Biochemist: The target is a cysteine-rich CPCC protein from Gammaproteobacteria, possibly just one domain of it, and the binder is a nanobody. Residues are counted straight along each chain, not by an antibody numbering scheme.
Target: METCACCGFNTIGEKGCYEICDICYWEDDNVQEADPWFPGGANSPSLYQAQLNFQKFGAMEERFTSNVREPNAEDKRNPKWRSLSVEDKSYCTTPSEIEKVWGTSHSTSYNYWERNA
Starting binder: QVQLVESGGGLVQAGDSLRLSCAASGRTITTGVMGWFRQALGKEREFVAVINLDDGSTYYTDSVKGRFTISRDNAKNTVYLQMNSLKPEDTAVYYCARVSRGFDYKYDWYSRVGYWGQGTQVTVSS

The two are predicted to dock like this:
């Protein structure tokens, strides 16, 4: 299981395939994960805003609070995952990074929490 | 890993009906957008229908409106395409697919498909 970028739980079967996380309802979107402040891909909020929404409402967007589920004992959170911070913005949104993600199929993974480990 | 398996295709006469099924295996698919596409021999693959599993909304290409209906059965982890009043021009390989919620059927759907099924042949004789 792969890591959901919004909530950090390992709920995604395959990255780049537009799967939806059961816990927070984020749709796995390579463009929004490559540019975490970009709103309006598969998800209306940006990844950054979705992380804030999850902390506040328990879902990536308030309208999905009835669609999500609570984490349970079988759910695993990636210990390397962290929420975004303002410092992450300086690494985002180069045309080269966007071209790499945009032109690839579901095999591409883009994990901001591993970039500066 | 999710696998999509289409079934229900076959040879029929114009005016007949068929129901295609798309069964998902590996994980239950009850959220997001699922769709049907088709590819006739020598032609590009084209959009047919989508269903948003979150709210049940549907959208169809113009040539199938009123004749085709996309639906789902969450208990069976299956999406259906009911095809009525079939015409020879409906002859194609039909594919089930997982698509992004940001899907734009008119402009660029290629980059919005996450994974494809293997396809099922539908042949409509005159």
């Amino acid at each position: 299981m792969e890591t959901c970028a919004c909530c950090g739980f390992n709920t995604i079967g395959e990255k780049g395939c537009y799967e939806i996380c059961d816990i927070c309802y984020w749709e796995d979107d390579n463009v929004q994960e490559a540019d975490p402040w970009f709103p309006g891909g598969a998800n209306s909020p940006s990844l950054y805003q979705a992380q804030l929404n999850f902390q506040k409402f328990g879902a990536m967007e308030e309208r999905f609070t009835s669609n999500v589920r609570e984490p349970n004992a079988e759910d695993k959170r990636n210990p390397k995952w962290r929420s975004l911070s303002v410092e992450d913005k300086s690494y985002c949104t180069t045309p080269s990074e966007i071209e790499k993600v945009w032109g690839t199929s579901h095999s591409t993974s883009y994990n901001y929490w591993e970039r500066n480990a | 890993q999710v696998q999509l398996v289409e079934s229900g295709g076959g040879l029929v006469q114009a005016g007949d009906s068929l129901r295609l099924s798309c069964a998902a295996s590996g994980r239950t698919i009850t959220t997001g957008v699922m769709g049907w596409f088709r590819q006739a021999l020598g032609k590009e693959r084209e959009f047919v229908a989508v269903i948003n599993l979150d709210d049940g909304s549907t959208y169809y290409t113009d040539s199938v409106k009123g004749r085709f209906t996309i639906s789902r059965d969450n208990a069976k982890n299956t999406v259906y395409l009911q095809m009525n009043s079939l015409k020879p021009e409906d002859t194609a390989v039909y594919y089930c697919a997982r698509v992004s919620r940001g899907f734009d059927y008119k402009y660029d759907w290629y980059s919005r498909v996450g994974y494809w099924g293997q396809g099922t042949q539908v042949t409509v004789s005159s």
How does the starting design sit?

Structural biologist: Mostly on its third loop, CDR3, with help from CDR1 and CDR2. In CDR3, binder R101 pairs with the target's E27, S100 hydrogen-bonds to that same E27, R98 reaches the backbone of the target's Y18, and Y115 rests against C17 and E19. In CDR1, R27 forms a salt bridge with the target's E19, while T31 lies against I20 and Y25. In CDR2, D54 hydrogen-bonds to Y25. Nobody has measured binding here: the structures and the effects of mutations alike come from a structure prediction model.

Biochemist: Begin with R101N, in the middle of CDR3. What does losing that arginine do?

Structural biologist: R101N is predicted to be damaging, so the starting design remains the working design. R101 has a salt bridge with the target's E27, plus hydrogen bonds to N43 and the backbone of Y25. The model finds no reliable placement for N101, so its new contacts can't be read. Asparagine is shorter and uncharged, so the lost pairing with E27 probably matters.

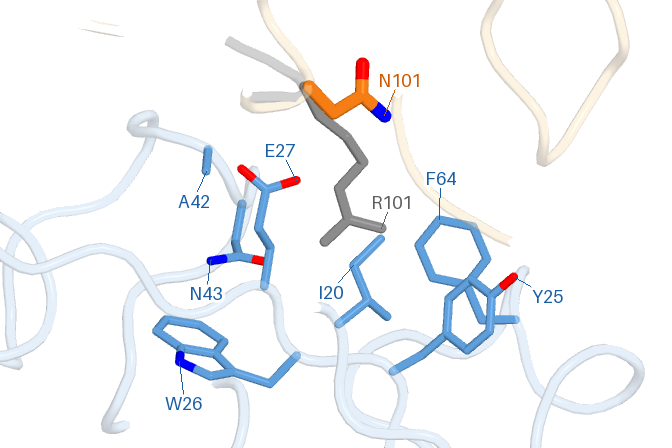
R101N laid onto the earlier design's pose, with the old side chain in gray, the new one in orange and target residues including Y25, E27 and N43 in blue. In every panel, a dashed line is a polar contact in that particular model; a bond that most other predictions lack is treated as absent in the text.

Biochemist: Two positions earlier, V99R puts a long, charged side chain where a small greasy one was.

Structural biologist: The prediction for V99R is damaging, and the mutation is dropped. V99 has no lasting contact with the target, and R99 gets no dependable pose. The contacts therefore don't explain the result. Perhaps valine helps the loop keep its shape, a role that a charged side chain would fill poorly.

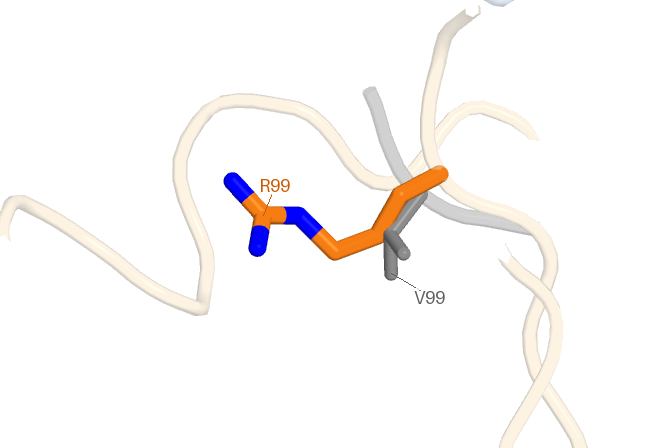
V99R laid onto the earlier design's pose, with no target residue close enough to be drawn.

Biochemist: Now R112K, near the end of CDR3. The charge stays and the shape changes.

Structural biologist: R112K is predicted to be tolerated, with no real change, and the working design stays as it is. R112 only grazes the target's Y18 and W102, and K112 only grazes Y18. With so little contact to begin with, there is probably little to lose.

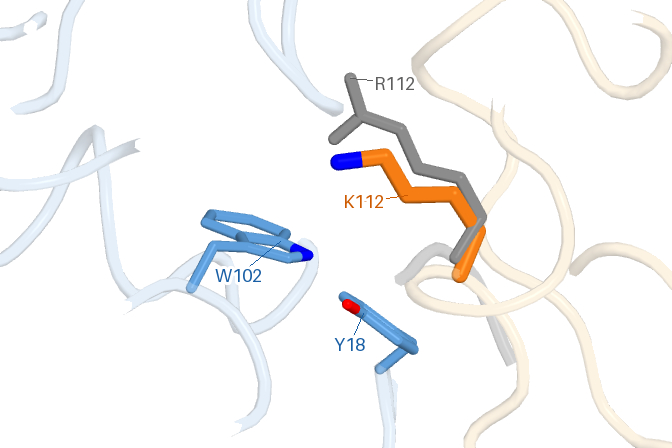
R112K beside the target's Y18 and W102.

Biochemist: Next a pair, R98Y with Y115R: an aromatic replaces a charge at one site, and the reverse happens at the other.

Structural biologist: Together they are predicted to be damaging, and neither is kept. The working design has R98 bonded to the backbone of the target's Y18, and Y115 against C17 and E19. Neither new side chain is placed with confidence. Tyrosine lacks arginine's charge and reach, which may cost the Y18 contact, but this round can't divide the blame.

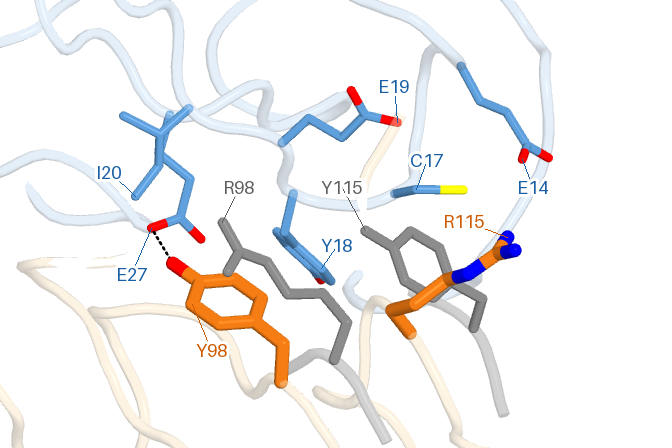
R98Y and Y115R near target residues including C17, Y18, E19 and E27.

Biochemist: S100D is a small change in size, but it adds a negative charge.

Structural biologist: S100D is predicted to be strongly damaging, so serine stays. S100 touches the target's Y18 and hydrogen-bonds to E27. The variant has no trustworthy pose, but an aspartate here would likely be repelled by E27, which is also acidic.

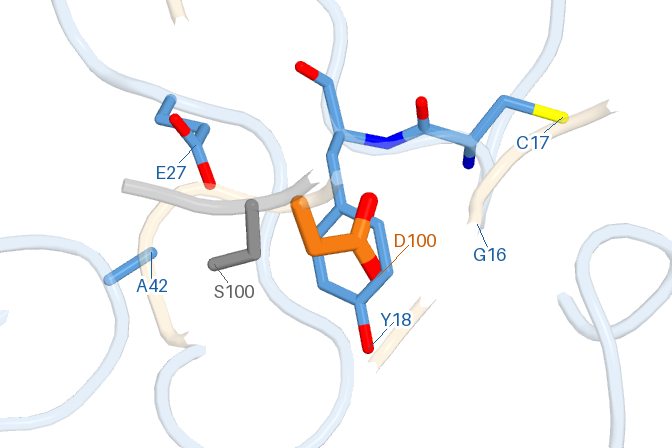
S100D laid onto the earlier design's pose, near target residues including Y18 and E27.

Biochemist: Back to position 112, this time with R112G, which removes the side chain altogether.

Structural biologist: R112G is also predicted to be tolerated, about level with the working design, which is unchanged. G112 still brushes the target's Y18, and the neighbouring S111 gains a hydrogen bond to W102. As with lysine, the likely reason is that R112 contributes little.

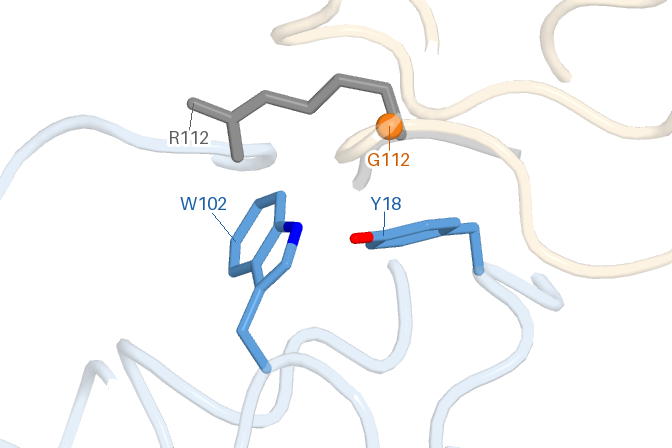
R112G beside the target's Y18 and W102.

Biochemist: And R112W, which fills the same spot with a large aromatic?

Structural biologist: R112W is predicted to be advantageous, and it is carried forward. W112 lies firmly against the target's Y18, G41 and W102, where arginine, lysine and glycine make only glancing contact. The broad aromatic surface is the probable source of the gain.

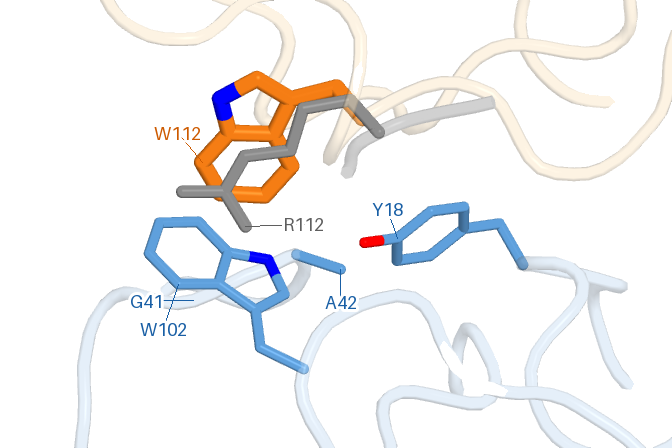
R112W beside the target's Y18, G41, A42 and W102.

Biochemist: With W112 in the working design, consider Y115H, one ring exchanged for a smaller, more polar one.

Structural biologist: Y115H is predicted to be tolerated, neither helping nor hurting, and Y115 is retained. Both side chains rest against the target's C17, which may be why the exchange is neutral. Binder R27 also picks up a salt bridge with D22, yet no overall benefit is predicted.

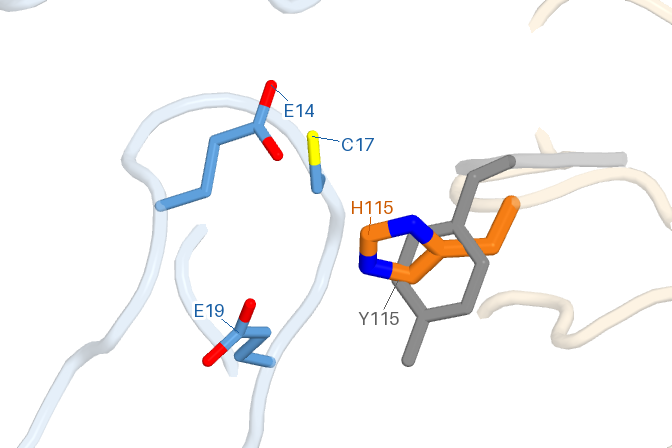
Y115H near the target's E14, C17 and E19.

Biochemist: Then three at once: G32S in CDR1, D54K in CDR2 and G114R in CDR3.

Structural biologist: This trio is predicted to be strongly damaging, and all three are set aside. Before the change, D54 hydrogen-bonds to the target's Y25 and lies against it, G32 just meets I20, and G114 sits close to C17 and Y18. None of the replacements has a reliable position. Arginine may be too bulky for the tight spot at 114, but no single mutation can be held responsible.

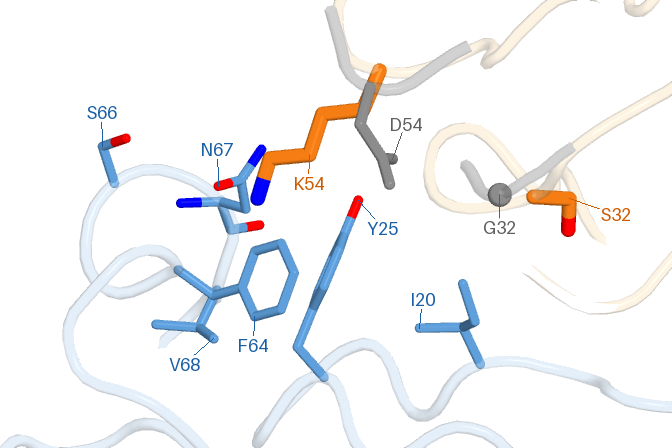
G32S and D54K laid onto the earlier design's pose, near target residues including I20, Y25 and N67.

Biochemist: Another trio: R27K, G32D and G102S.

Structural biologist: It is predicted to be damaging, and the working design stands. The contacts don't explain why. K27 keeps the salt bridge with the target's E19 and the bond to the backbone of T11. D32 lightly touches E19 and I20, and S102 gains a hydrogen bond to the backbone of A42. On paper little is lost, so the cause stays open.

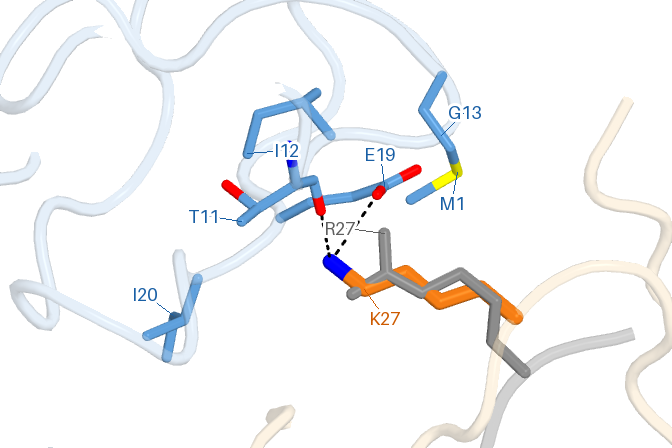
R27K near target residues including T11, G13 and E19.

Biochemist: What about T31R, D54E and G114A together?

Structural biologist: The combination is predicted to be advantageous, and all three join the working design. T31 lies against the target's Y25 only. R31 covers I20, D22 and Y25, forms a salt bridge with D22 and bonds to the backbone of N67. E54 keeps D54's contacts with Y25, and A114 rests more firmly on C17 and Y18. Some contacts disappear, including W112's with Y18. The new charge pairing at D22 is a likely contributor, though the three aren't separated.

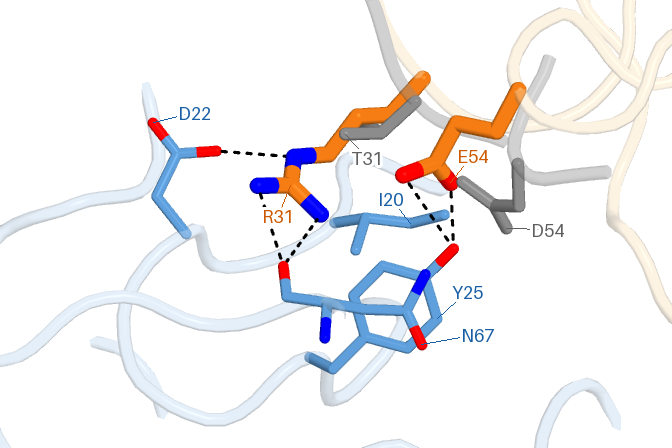
T31R and D54E near the target's I20, D22, Y25 and N67.

Biochemist: R27N and T28N, side by side in CDR1?

Structural biologist: The pair is predicted to be damaging and isn't adopted. R27 has a salt bridge with the target's E19 and lies against G13, whereas N27 barely reaches E19. Position 28 has no lasting contact before or after. Asparagine carries no charge to pair with E19, so the change at 27 is the likelier culprit, though it isn't tested alone.

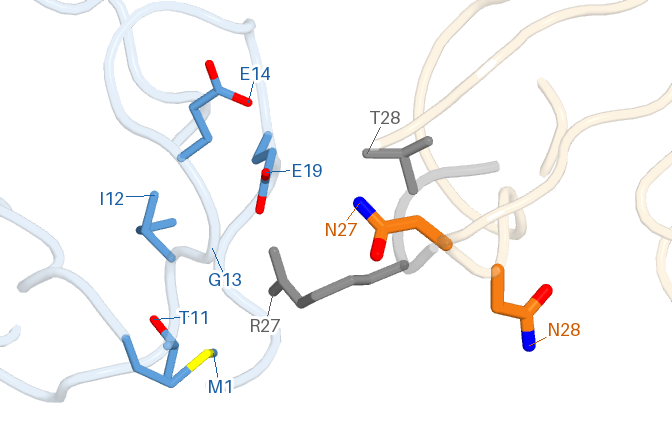
R27N and T28N near target residues including T11, G13 and E19.

Biochemist: R98Y returns, now with R101E, which reverses a charge.

Structural biologist: Together they are predicted to be strongly damaging, and both arginines stay. R98 holds the backbone of the target's Y18, while R101 contacts Y25, E27 and N43. Neither replacement can be placed confidently. A glutamate at 101 would probably be repelled by the target's E27, but R98Y may add to the harm.

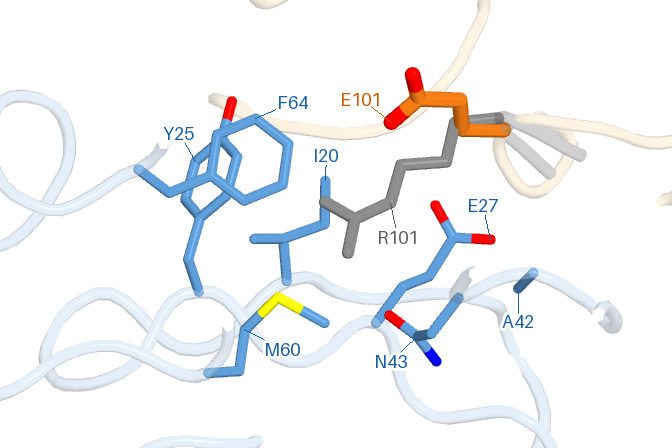
R101E laid onto the earlier design's pose, near target residues including Y25, E27 and N43.

Biochemist: S111R, then, beside W112. It trades a small polar side chain for a long basic one.

Structural biologist: S111R is predicted to be advantageous, and R111 enters the working design. S111 already touches the target's W102, and its backbone bonds to Y18. R111 keeps both contacts and adds a salt bridge with E99. That opposite-charge pairing plausibly accounts for the gain.

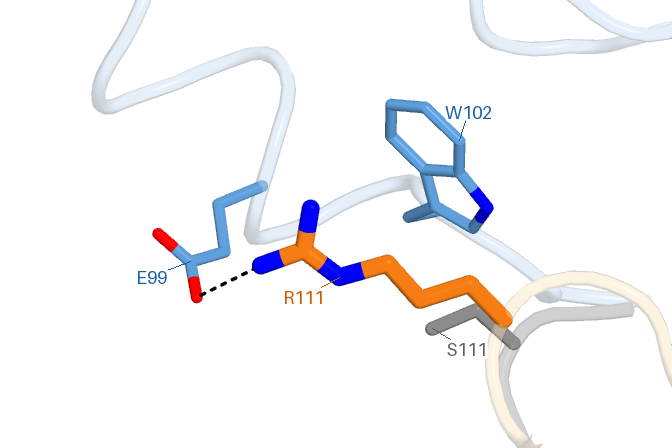
S111R near the target's E99 and W102.

Biochemist: Now R27N with R111M, which takes a positive charge from each of two loops.

Structural biologist: The prediction is strongly damaging, so both arginines remain. R27 has salt bridges with the target's E14 and E19, and N27 has no steady contact at all. M111 still lies against W102, and its backbone still bonds to Y18, but the salt bridge with E99 is gone. Losing charge pairing at both sites is the probable reason, with the shares unknown.

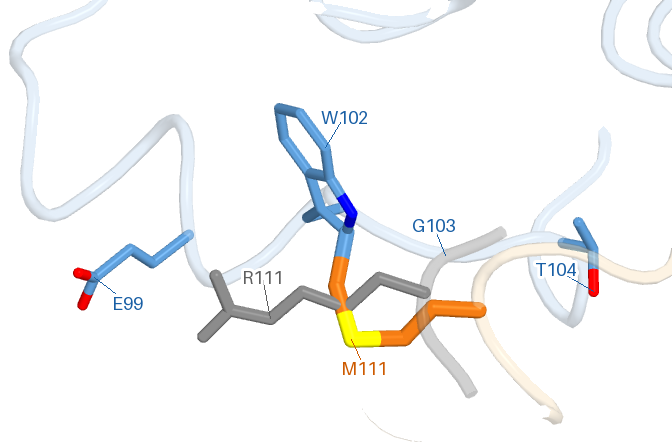
R111M near the target's E99, W102, G103 and T104.

Biochemist: A114L enlarges a small side chain at the foot of CDR3.

Structural biologist: A114L is predicted to be strongly damaging, and alanine stays. The whole binder shifts on the target. L114 leaves C17 and settles against Y18, G41 and A42. Elsewhere, R27 loses G13, and R31 loses its bond to the backbone of N67, although R98 gains a salt bridge with E27. Leucine is probably too large for the original fit.

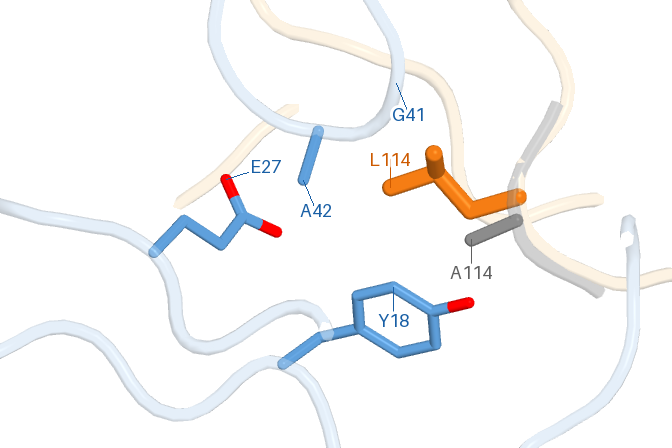
A114L near the target's Y18, E27, G41 and A42, with the old binder laid onto the new pose.

Biochemist: G102S comes back, this time with Y110E.

Structural biologist: This pair is predicted to be advantageous, and both mutations are carried forward. G102 only skims the target's E27, G41 and A42. S102 lies against A42 and hydrogen-bonds to its backbone. Neither Y110 nor E110 has a steady contact. The polar serine may well help, but the pair isn't separated, and G102S also appears in the damaging trio with R27K and G32D.

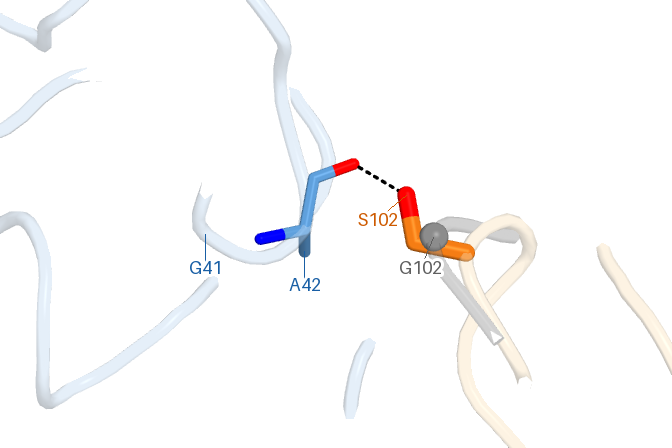
G102S beside the target's G41 and A42.

Biochemist: And R31Y, W112I and V113Y as a set?

Structural biologist: The set is predicted to be strongly damaging, and none is adopted. In the working design, R31 pairs with the target's D22, W112 lies against G41 and W102, and V113 lightly meets Y18 and G103. The model can't place the new side chains dependably. Tyrosine can't replace arginine's charge, nor isoleucine tryptophan's aromatic surface, so either loss could contribute.

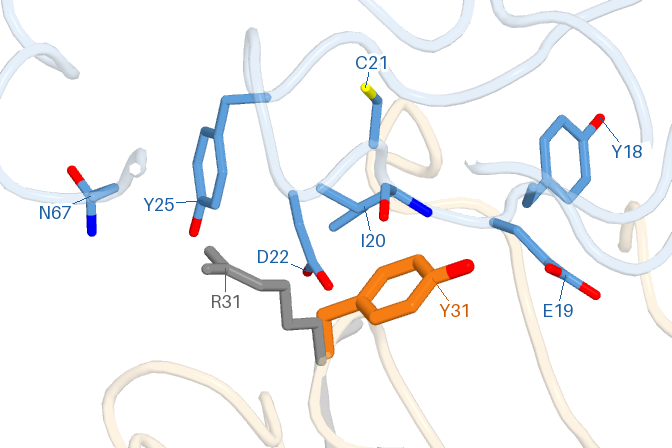
R31Y laid onto the earlier design's pose, near target residues including I20, D22, Y25 and N67.

Biochemist: Which design is best overall, then?

Structural biologist: The one completed by G102S and Y110E. It also carries T31R, D54E, S111R, R112W and G114A, and it is predicted to be far better than the start, with a confidently modelled interface.
Best design: QVQLVESGGGLVQAGDSLRLSCAASGRTITRGVMGWFRQALGKEREFVAVINLEDGSTYYTDSVKGRFTISRDNAKNTVYLQMNSLKPEDTAVYYCARVSRSFDYKYDWERWVAYWGQGTQVTVSS

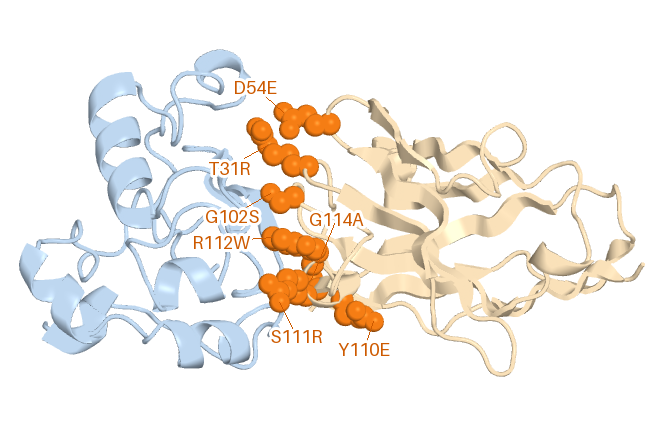
The whole final complex, with the target in pale blue, the binder in pale orange and the side chains that differ from the start as orange spheres.

Biochemist: What does this target want from a binder?

Structural biologist: Above all, the predictions favor basic side chains facing its acidic residues. Binder R101 suits the target's E27, and both replacements tried there, one of them alone, are damaging. R111 suits E99, R27 suits E19 and R31 suits D22, though the evidence at 27 and 31 comes only from combinations. R98, which reaches the backbone of Y18, also looks worth keeping, but R98Y is never tested alone.

At 112, they favor a broad aromatic: tryptophan helps by itself, while arginine, lysine and glycine are roughly equal. At 115, either tyrosine or histidine can rest against C17. At 54, an acid that bonds to Y25 looks suitable, with aspartate and glutamate not separately compared. S102 is promising but unproven, given its mixed company.

As for what to avoid, the clearest warnings are a negative charge at 100, near E27, and a bulky side chain at 114, where glycine or alanine fits. V99 is best left alone too, even though it has no steady contact with the target. And contacts aren't the whole story: the trio with R27K keeps or gains nearly all of them and is still predicted to be damaging.